# Fitting a minibinder to a barstar domain protein

The surface this binder covers consists of a beta strand, a neighbouring helix and the loops around them. It belongs to the target, a barstar (barnase inhibitor) domain-containing protein from Bacillota.

Target sequence: MRQIEQLDISYTTRENRCSVFVGVCKSQELFEQYWEKDYDLLHNEYIGFEMGVDFGINTYDEDFAIMIWRKNLTAKIDELVEDAEIFDIDALKRLHPDGLDRPYNAIIVLDRVSYDGSIQEVQNETFGYFKFLGVFDSLQ

Starting minibinder, 64 residues: MILYKEIVDTDDREIIVTIKENKRGREGYIIKVIELSDDDPVVIYFKFNRDLFLKYYKKYVLDQ

In silico complex, binder last:
């Protein structure tokens, strides 16, 4: 468990930017556990969600987040971002003109978070593989 | 605690809509879509964003 440092609050920005993550996670239950916040830990100034421990993210605003888990993996951007189109998909496609590097079954969109990209990918023995795809303009 | 649950069956899908209350009394929104031909679920979490939930509720439940 990592205690929250006095980190720059730019991870929760006033500009409408989204931090987008994708992953391979074997079950919806583990996926929910990965991003669900524990407010007792947050009240005691610890990073209160497993994804936050992995990527070094203090918190996110639940009112501005969407998470989607799928049973089947896909490397097609259009399939992966379906129902999470709250950010500039065309910008994501321009960064990956040949599609994604591997199939994924999960996406996490943290609106109003400008993650600095200090950790690009995580292999977590419990929760799976997760990768930061970038910061994009929000459409909300 | 589950505050609301709705199951909508169509010829090719089962849609399960759940509204949950978390430990601090805020609502979480979940839409689970199951393709009946191959049991291929998609689970969408709109944590506390009621507007996004209503958008996708319309897509999956109302605008079949």
């Amino acid at each position: 468990m990592r205690q929250i440092e006095q980190l720059d609050i730019s991870y929760t920005t006033r500009e409408n930017r989204c931090s987008v993550f994708v992953g391979v996670c074997k079950s919806q239950e583990l996926f929910e556990q990965y991003w669900e916040k524990d407010y007792d830990l947050l009240h005691n100034e610890y990073i209160g969600f497993e994804m936050g421990v992995d990527f070094g993210i203090n918190t996110y605003d639940e009112d501005f987040a969407i998470m989607i888990w799928r049973k089947n993996l896909t490397a097609k951007i259009d399939e992966l971002v379906e129902d999470a189109e709250i950010f500039d998909i065309d910008a994501l496609k321009r960064l990956h003109p040949d599609g994604l590097d591997r199939p994924y079954n999960a996406i996490i969109v943290l609106d109003r978070v400008s993650y600095d990209g200090s950790i690009q990918e995580v292999q977590n023995e419990t929760f799976g593989y997760f990768k930061f795809l970038g910061v994009f303009d929000s459409l909300q | 605690m589950i505050l609301y649950k709705e199951i909508v069956d169509t010829d090719d899908r089962e849609i399960i809509v759940t509204i949950k209350e978390n430990k601090r009394g805020r609502e979480g929104y979940i839409i689970k879509v199951i393709e009946l031909s191959d049991d291929d679920p998609v689970v969408i979490y709109f944590k506390f964003n009621r507007d996004l939930f209503l958008k996708y509720y319309k897509k999956y439940v109302l605008d079949q």

All structures and changes in binding here come from a model's assessment of each variant, not from measurement. Each mutant is made from, and compared with, the current lead. At first that is the starting design, which the model cannot place on the target with confidence.

## The binder's fourth strand and the loops

Q: What happens on changing binder arginine 24 to leucine, in a loop, and valine 43 to proline, in the fourth strand?

A: Predicted affinity decreases. Neither design has a reliable placement, so contacts cannot explain why. In general, proline suits strands poorly because it lacks a backbone hydrogen bond donor.

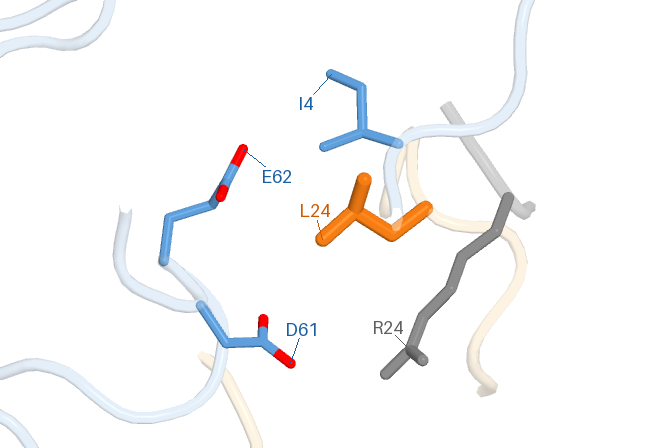
Arginine 24 to leucine near target Ile4, Asp61 and Glu62, with the old binder overlaid on the new pose (old side chain gray, new orange, target residues blue). These views use one predicted model apiece and draw its polar contacts as dashes; the text goes by what most predictions agree on, which may be fewer bonds.

Q: How does the binder fare with arginine 24 to lysine and aspartate 39 to tyrosine in the loops, plus phenylalanine 48 to leucine in the fourth strand?

A: The combination is predicted to be harmful. It keeps a positive charge, removes a negative one and shrinks a hydrophobic side chain, but the binder's position remains too uncertain to interpret.

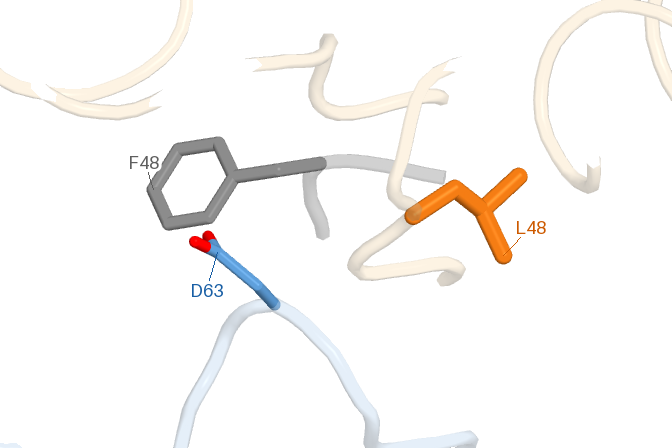
Phenylalanine 48 to leucine near target Asp63, with the old binder overlaid on the new pose.

Q: What about tyrosine 45 to tryptophan with phenylalanine 48 to leucine, both in the fourth strand?

A: This pair is also predicted to be harmful. Position 45 gains a larger ring and position 48 loses its own, with no trustworthy contacts to show which matters.

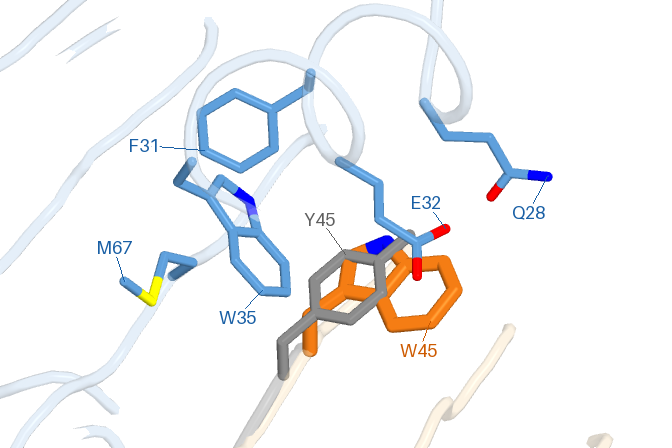
Tyrosine 45 to tryptophan among target Gln28, Phe31, Glu32, Trp35 and Met67.

Q: What follows from proline 41 to glycine, tyrosine 45 to histidine and leucine 52 to valine?

A: Predicted affinity decreases, and the placement stays unresolved. Glycine may loosen the loop, histidine offers a smaller ring, and valine may suit the binder's helix less well, but these are only possibilities.

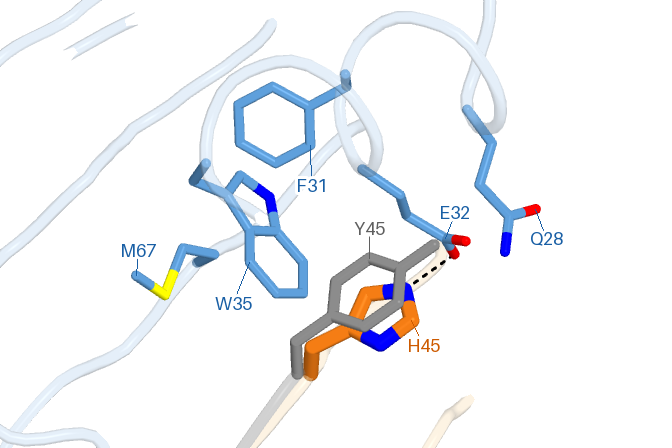
Tyrosine 45 to histidine beside target Gln28, Phe31, Glu32, Trp35 and Met67.

Q: What does isoleucine 44 to valine do alone?

A: Trimming this strand side chain by one carbon is predicted to be harmful. There is no dependable complex from which to read a cause.

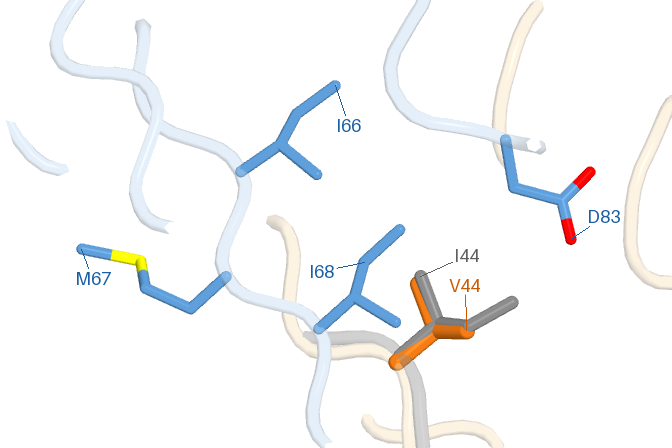
Isoleucine 44 to valine near target Ile66, Met67, Ile68 and Asp83.

Q: And tyrosine 45 to glutamate?

A: Predicted affinity decreases when an acid replaces the ring. The model again cannot settle where the binder sits, and the starting design remains the current lead.

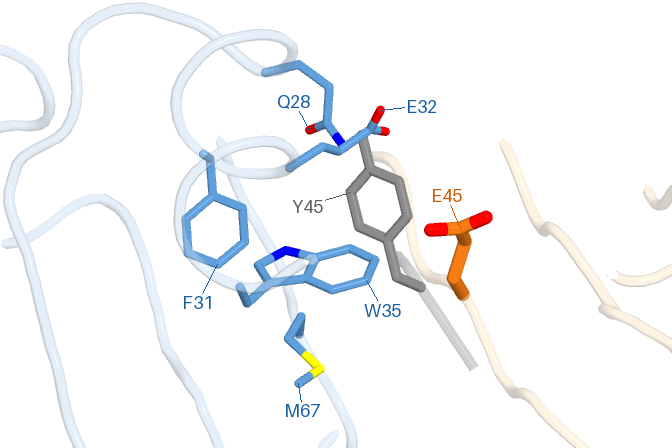
Tyrosine 45 to glutamate with target Gln28, Phe31, Glu32, Trp35 and Met67.

Q: What comes of aspartate 40 to asparagine, phenylalanine 48 to leucine and tyrosine 56 to asparagine?

A: Predicted affinity increases greatly, and this mutant becomes the current lead. The binder now has a well-defined position. Its loop residue Asn40 hydrogen bonds to the backbone of target Lys71 and Asn72 and rests against Asn72. Binder Leu48 only grazes target Glu62 and Asp63, while Asn56, in the binder's helix, makes no lasting contact.

Unlike aspartate, asparagine has a neutral side chain that can donate hydrogen bonds, which plausibly suits this target loop. Still, the substitutions arrive together, so none can take the credit alone.

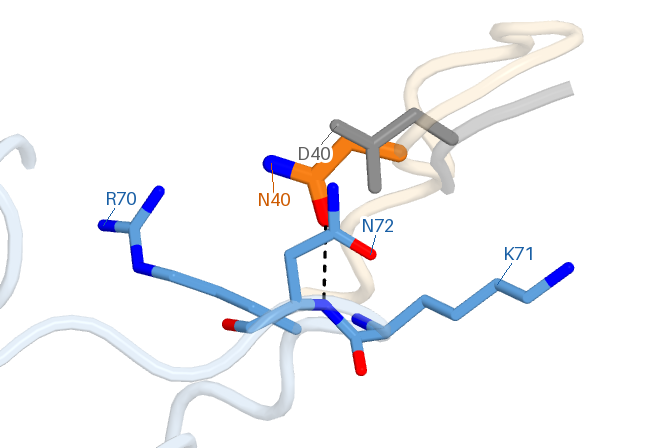
Aspartate 40 to asparagine beside target Arg70, Lys71 and Asn72.

## The paired strands and their neighbours

Q: What is the effect of glycine 28 to leucine, in the third strand, with tyrosine 45 to tryptophan?

A: The pair is predicted to be helpful, and both are carried forward. Leu28 reaches target Glu62, where glycine had no steady partner. Trp45 gives up tyrosine's hydrogen bonds to target Gln28 and Glu32. It keeps the packing against Phe31, Glu32, Trp35 and Met67 and the backbone bond to Met67, and adds contact with Trp69.

Elsewhere, binder Arg26 gains a salt bridge to target Asp61, Val42 meets target Glu82, and Ile44 leaves target Asp83. Binder Glu35 trades one like-charged target neighbour, Asp83, for another, Glu82.

The larger ring may fill the aromatic patch better. However, its effect is not separated from that of Leu28, and it also appears in an earlier, rejected mutant.

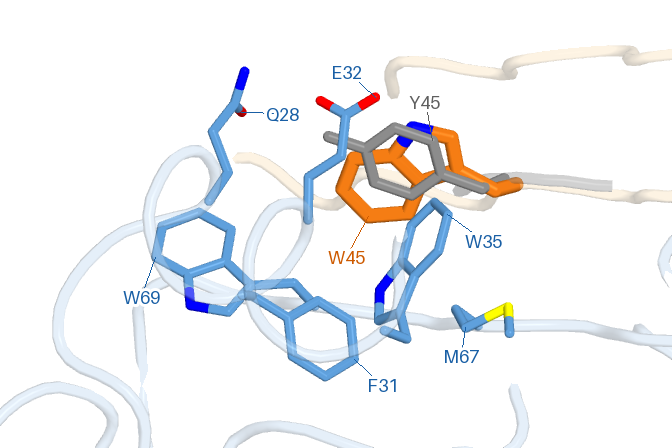
Tyrosine 45 to tryptophan among target Phe31, Glu32, Trp35, Met67 and Trp69.

Q: How does asparagine 49 to serine, just past the fourth strand, turn out?

A: Predicted affinity decreases. Serine retains the backbone bond to target Asp63 and the contact with Phe64, but no longer packs against Asp63. Binder Leu52 also loses touch with Phe64. The shorter side chain probably leaves this end of the interface less snug.

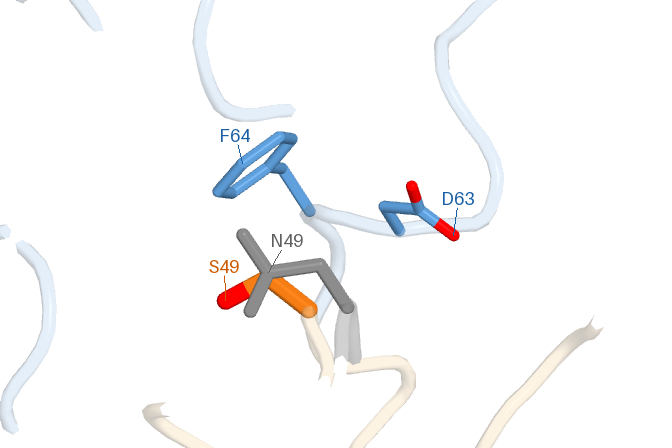
Asparagine 49 to serine next to target Asp63 and Phe64.

Q: What if the fourth strand takes isoleucine 44 to tryptophan, phenylalanine 46 to methionine and leucine 48 to asparagine?

A: This is predicted to be very harmful, and the binder loses its defined position. In the current lead, Ile44 lies against target Ile68 and Glu82, and Phe46 against target Ile66 and Ala84. Reshaping this largely hydrophobic face may spoil the fit, though no single substitution can be blamed.

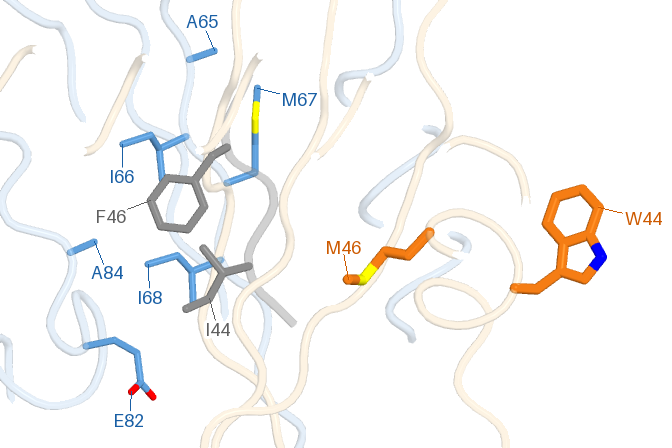
Isoleucine 44 to tryptophan and phenylalanine 46 to methionine, overlaid on the earlier pose near target Ile66, Ile68, Glu82 and Ala84.

Q: What does arginine 26 to isoleucine do in the third strand?

A: Predicted affinity decreases. Arginine forms salt bridges with target Asp61 and Asp63, whereas isoleucine finds no stable contact. Binder Val43 also parts from target Gln28. The acidic loop appears to favor a positive partner here.

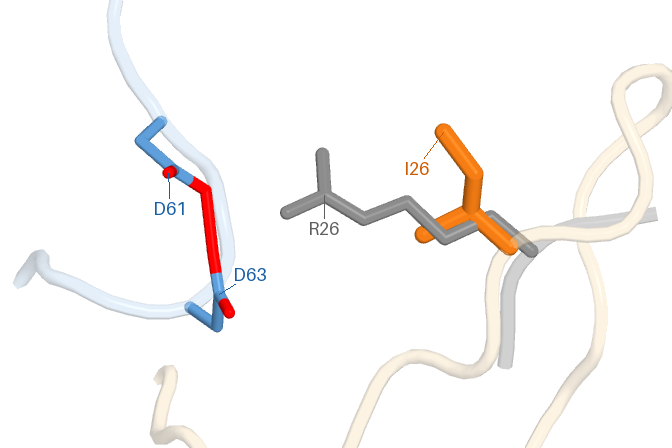
Arginine 26 to isoleucine opposite target Asp61 and Asp63.

Q: How does the binder respond to valine 43 to leucine?

A: Predicted affinity decreases sharply, and the placement becomes uncertain. Val43 sits against target Gln28 while its backbone hydrogen bonds to Trp69. Valine branches close to the backbone and favors strands, so the longer leucine may crowd the site or unsettle the pairing.

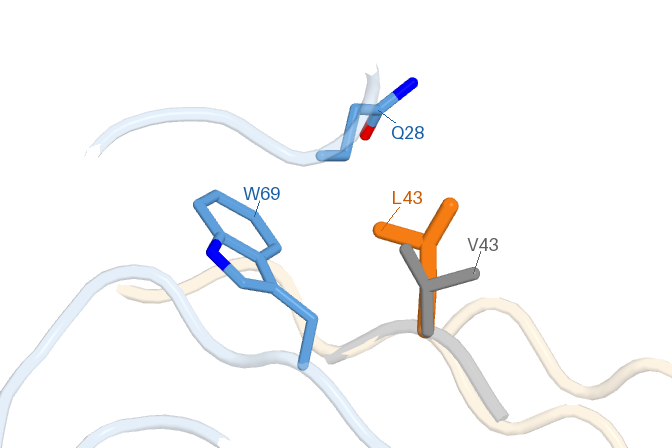
Valine 43 to leucine near target Gln28 and Trp69.

## Around the target's acidic loops

Q: What results from arginine 26 to histidine together with asparagine 49 to lysine?

A: The mutant is predicted to be harmful. His26, shorter and mostly uncharged, loses the salt bridges and only brushes target Asp63. Lys49 stays against target Phe64 and gains packing and hydrogen bonds with Gln140, but lets go of Asp63.

Binder Trp45 also loses target Trp69, and binder Lys47 loses its salt bridge to Glu62 and its contact with Met67. The new bonds apparently do not repay these losses.

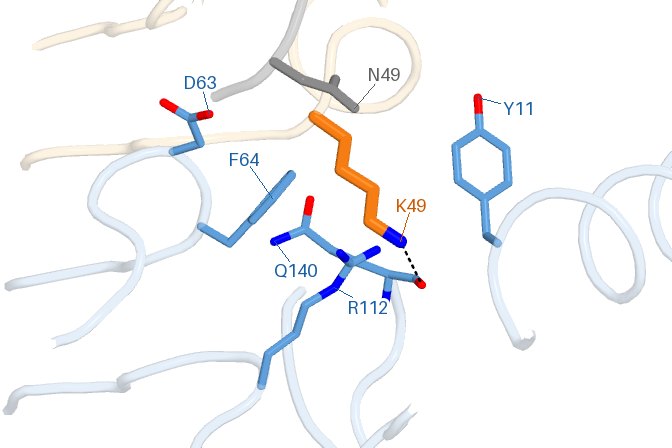
Asparagine 49 to lysine with target Asp63, Phe64 and Gln140.

Q: What about arginine 26 to lysine?

A: Predicted affinity increases, and Lys26 joins the current lead. The salt bridges to target Asp61 and Asp63 persist, consistent with a preference for positive charge. Since the partners are unchanged, the contacts do not explain lysine's advantage over arginine.

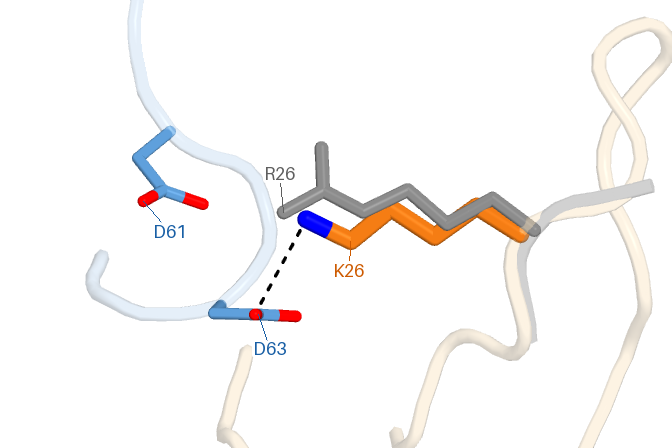
Arginine 26 to lysine opposite target Asp61 and Asp63.

Q: What happens with leucine 48 to lysine?

A: It is predicted to be strongly harmful. Leucine only skims target Glu62 and Asp63, while lysine lies against Asp63 without forming a salt bridge.

Farther away, binder Lys20 switches its salt bridge from target Glu36 to Glu32, and binder Asn22 loses its hydrogen bond and packing with Tyr39. Binder Lys32 and Asp39 gain hydrogen bonds to target Gln28 and Lys71, respectively. These scattered changes suggest that the binder shifts as a whole, so a nearby acid does not guarantee that a positive charge will help.

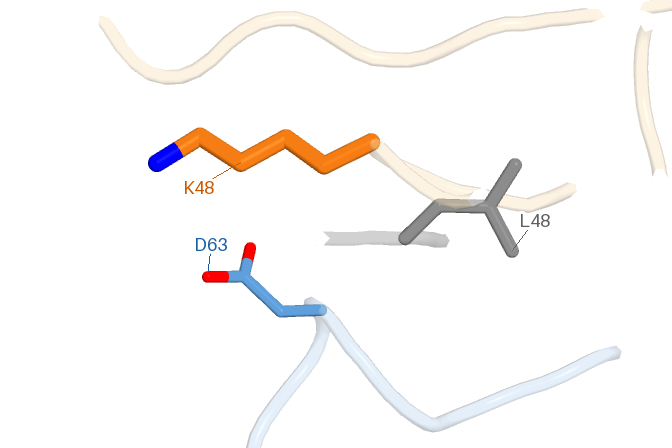
Leucine 48 to lysine beside target Asp63.

Q: How does tyrosine 60 to serine, in the binder's helix, fare?

A: Predicted affinity decreases. Tyrosine's faint contact with target Asp83 disappears, binder Lys23 moves its packing from target Tyr39 to Asp40, and binder Leu52 loses target Gln140. The ring may matter indirectly, perhaps by steadying the helix.

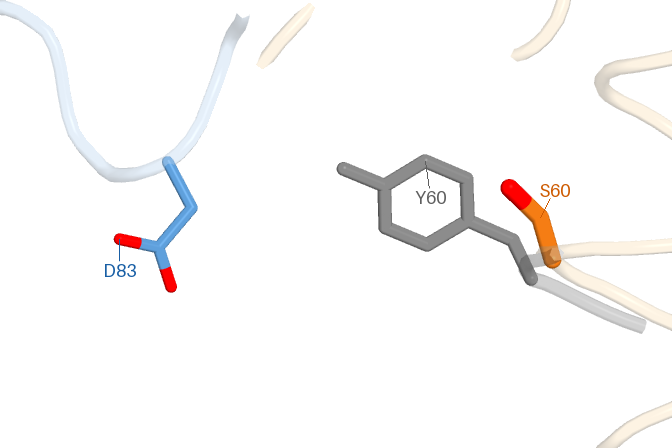
Tyrosine 60 to serine near target Asp83.

## The whole interface

The best design is the mutant that introduces Lys26, which also carries Leu28, Asn40, Trp45, Leu48 and Asn56. Its predicted affinity is far above that of the start, and its interface is modelled with confidence.

Final sequence: MILYKEIVDTDDREIIVTIKENKRGKELYIIKVIELSDDNPVVIWFKLNRDLFLKNYKKYVLDQ

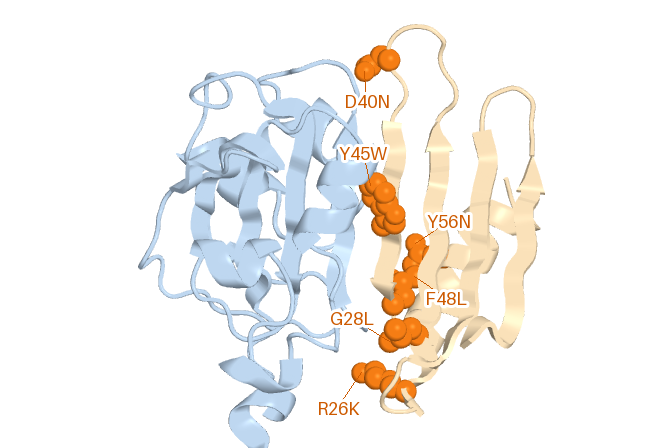
The final complex, with the target pale blue, the binder pale orange and side chains that differ from the start as orange spheres.

The predictions favor a binder strand that pairs with the target's strand through the backbones of binder Val43, Trp45 and Lys47, with Pro41 and Asn49 bonding at either end. Along it, they favor compact valine at 43 and asparagine at 49. The best design also has hydrophobic Ile44 and Phe46, a large aromatic at 45 and a neutral hydrogen bond donor at 40, although their individual contributions to this interface are not isolated.

Positive charge is favored where it forms salt bridges: binder Lys26 with target Asp61 and Asp63, Lys47 with Glu36 and Glu62, Lys20 with Glu36, and Lys23 with Asp40. Binder residues 22 to 24 add packing around target Tyr39.

The predictions argue against leucine at 43, lysine at 48, serine at 49 or 60, losing the charge at 26, and reshaping positions 44, 46 and 48 at once.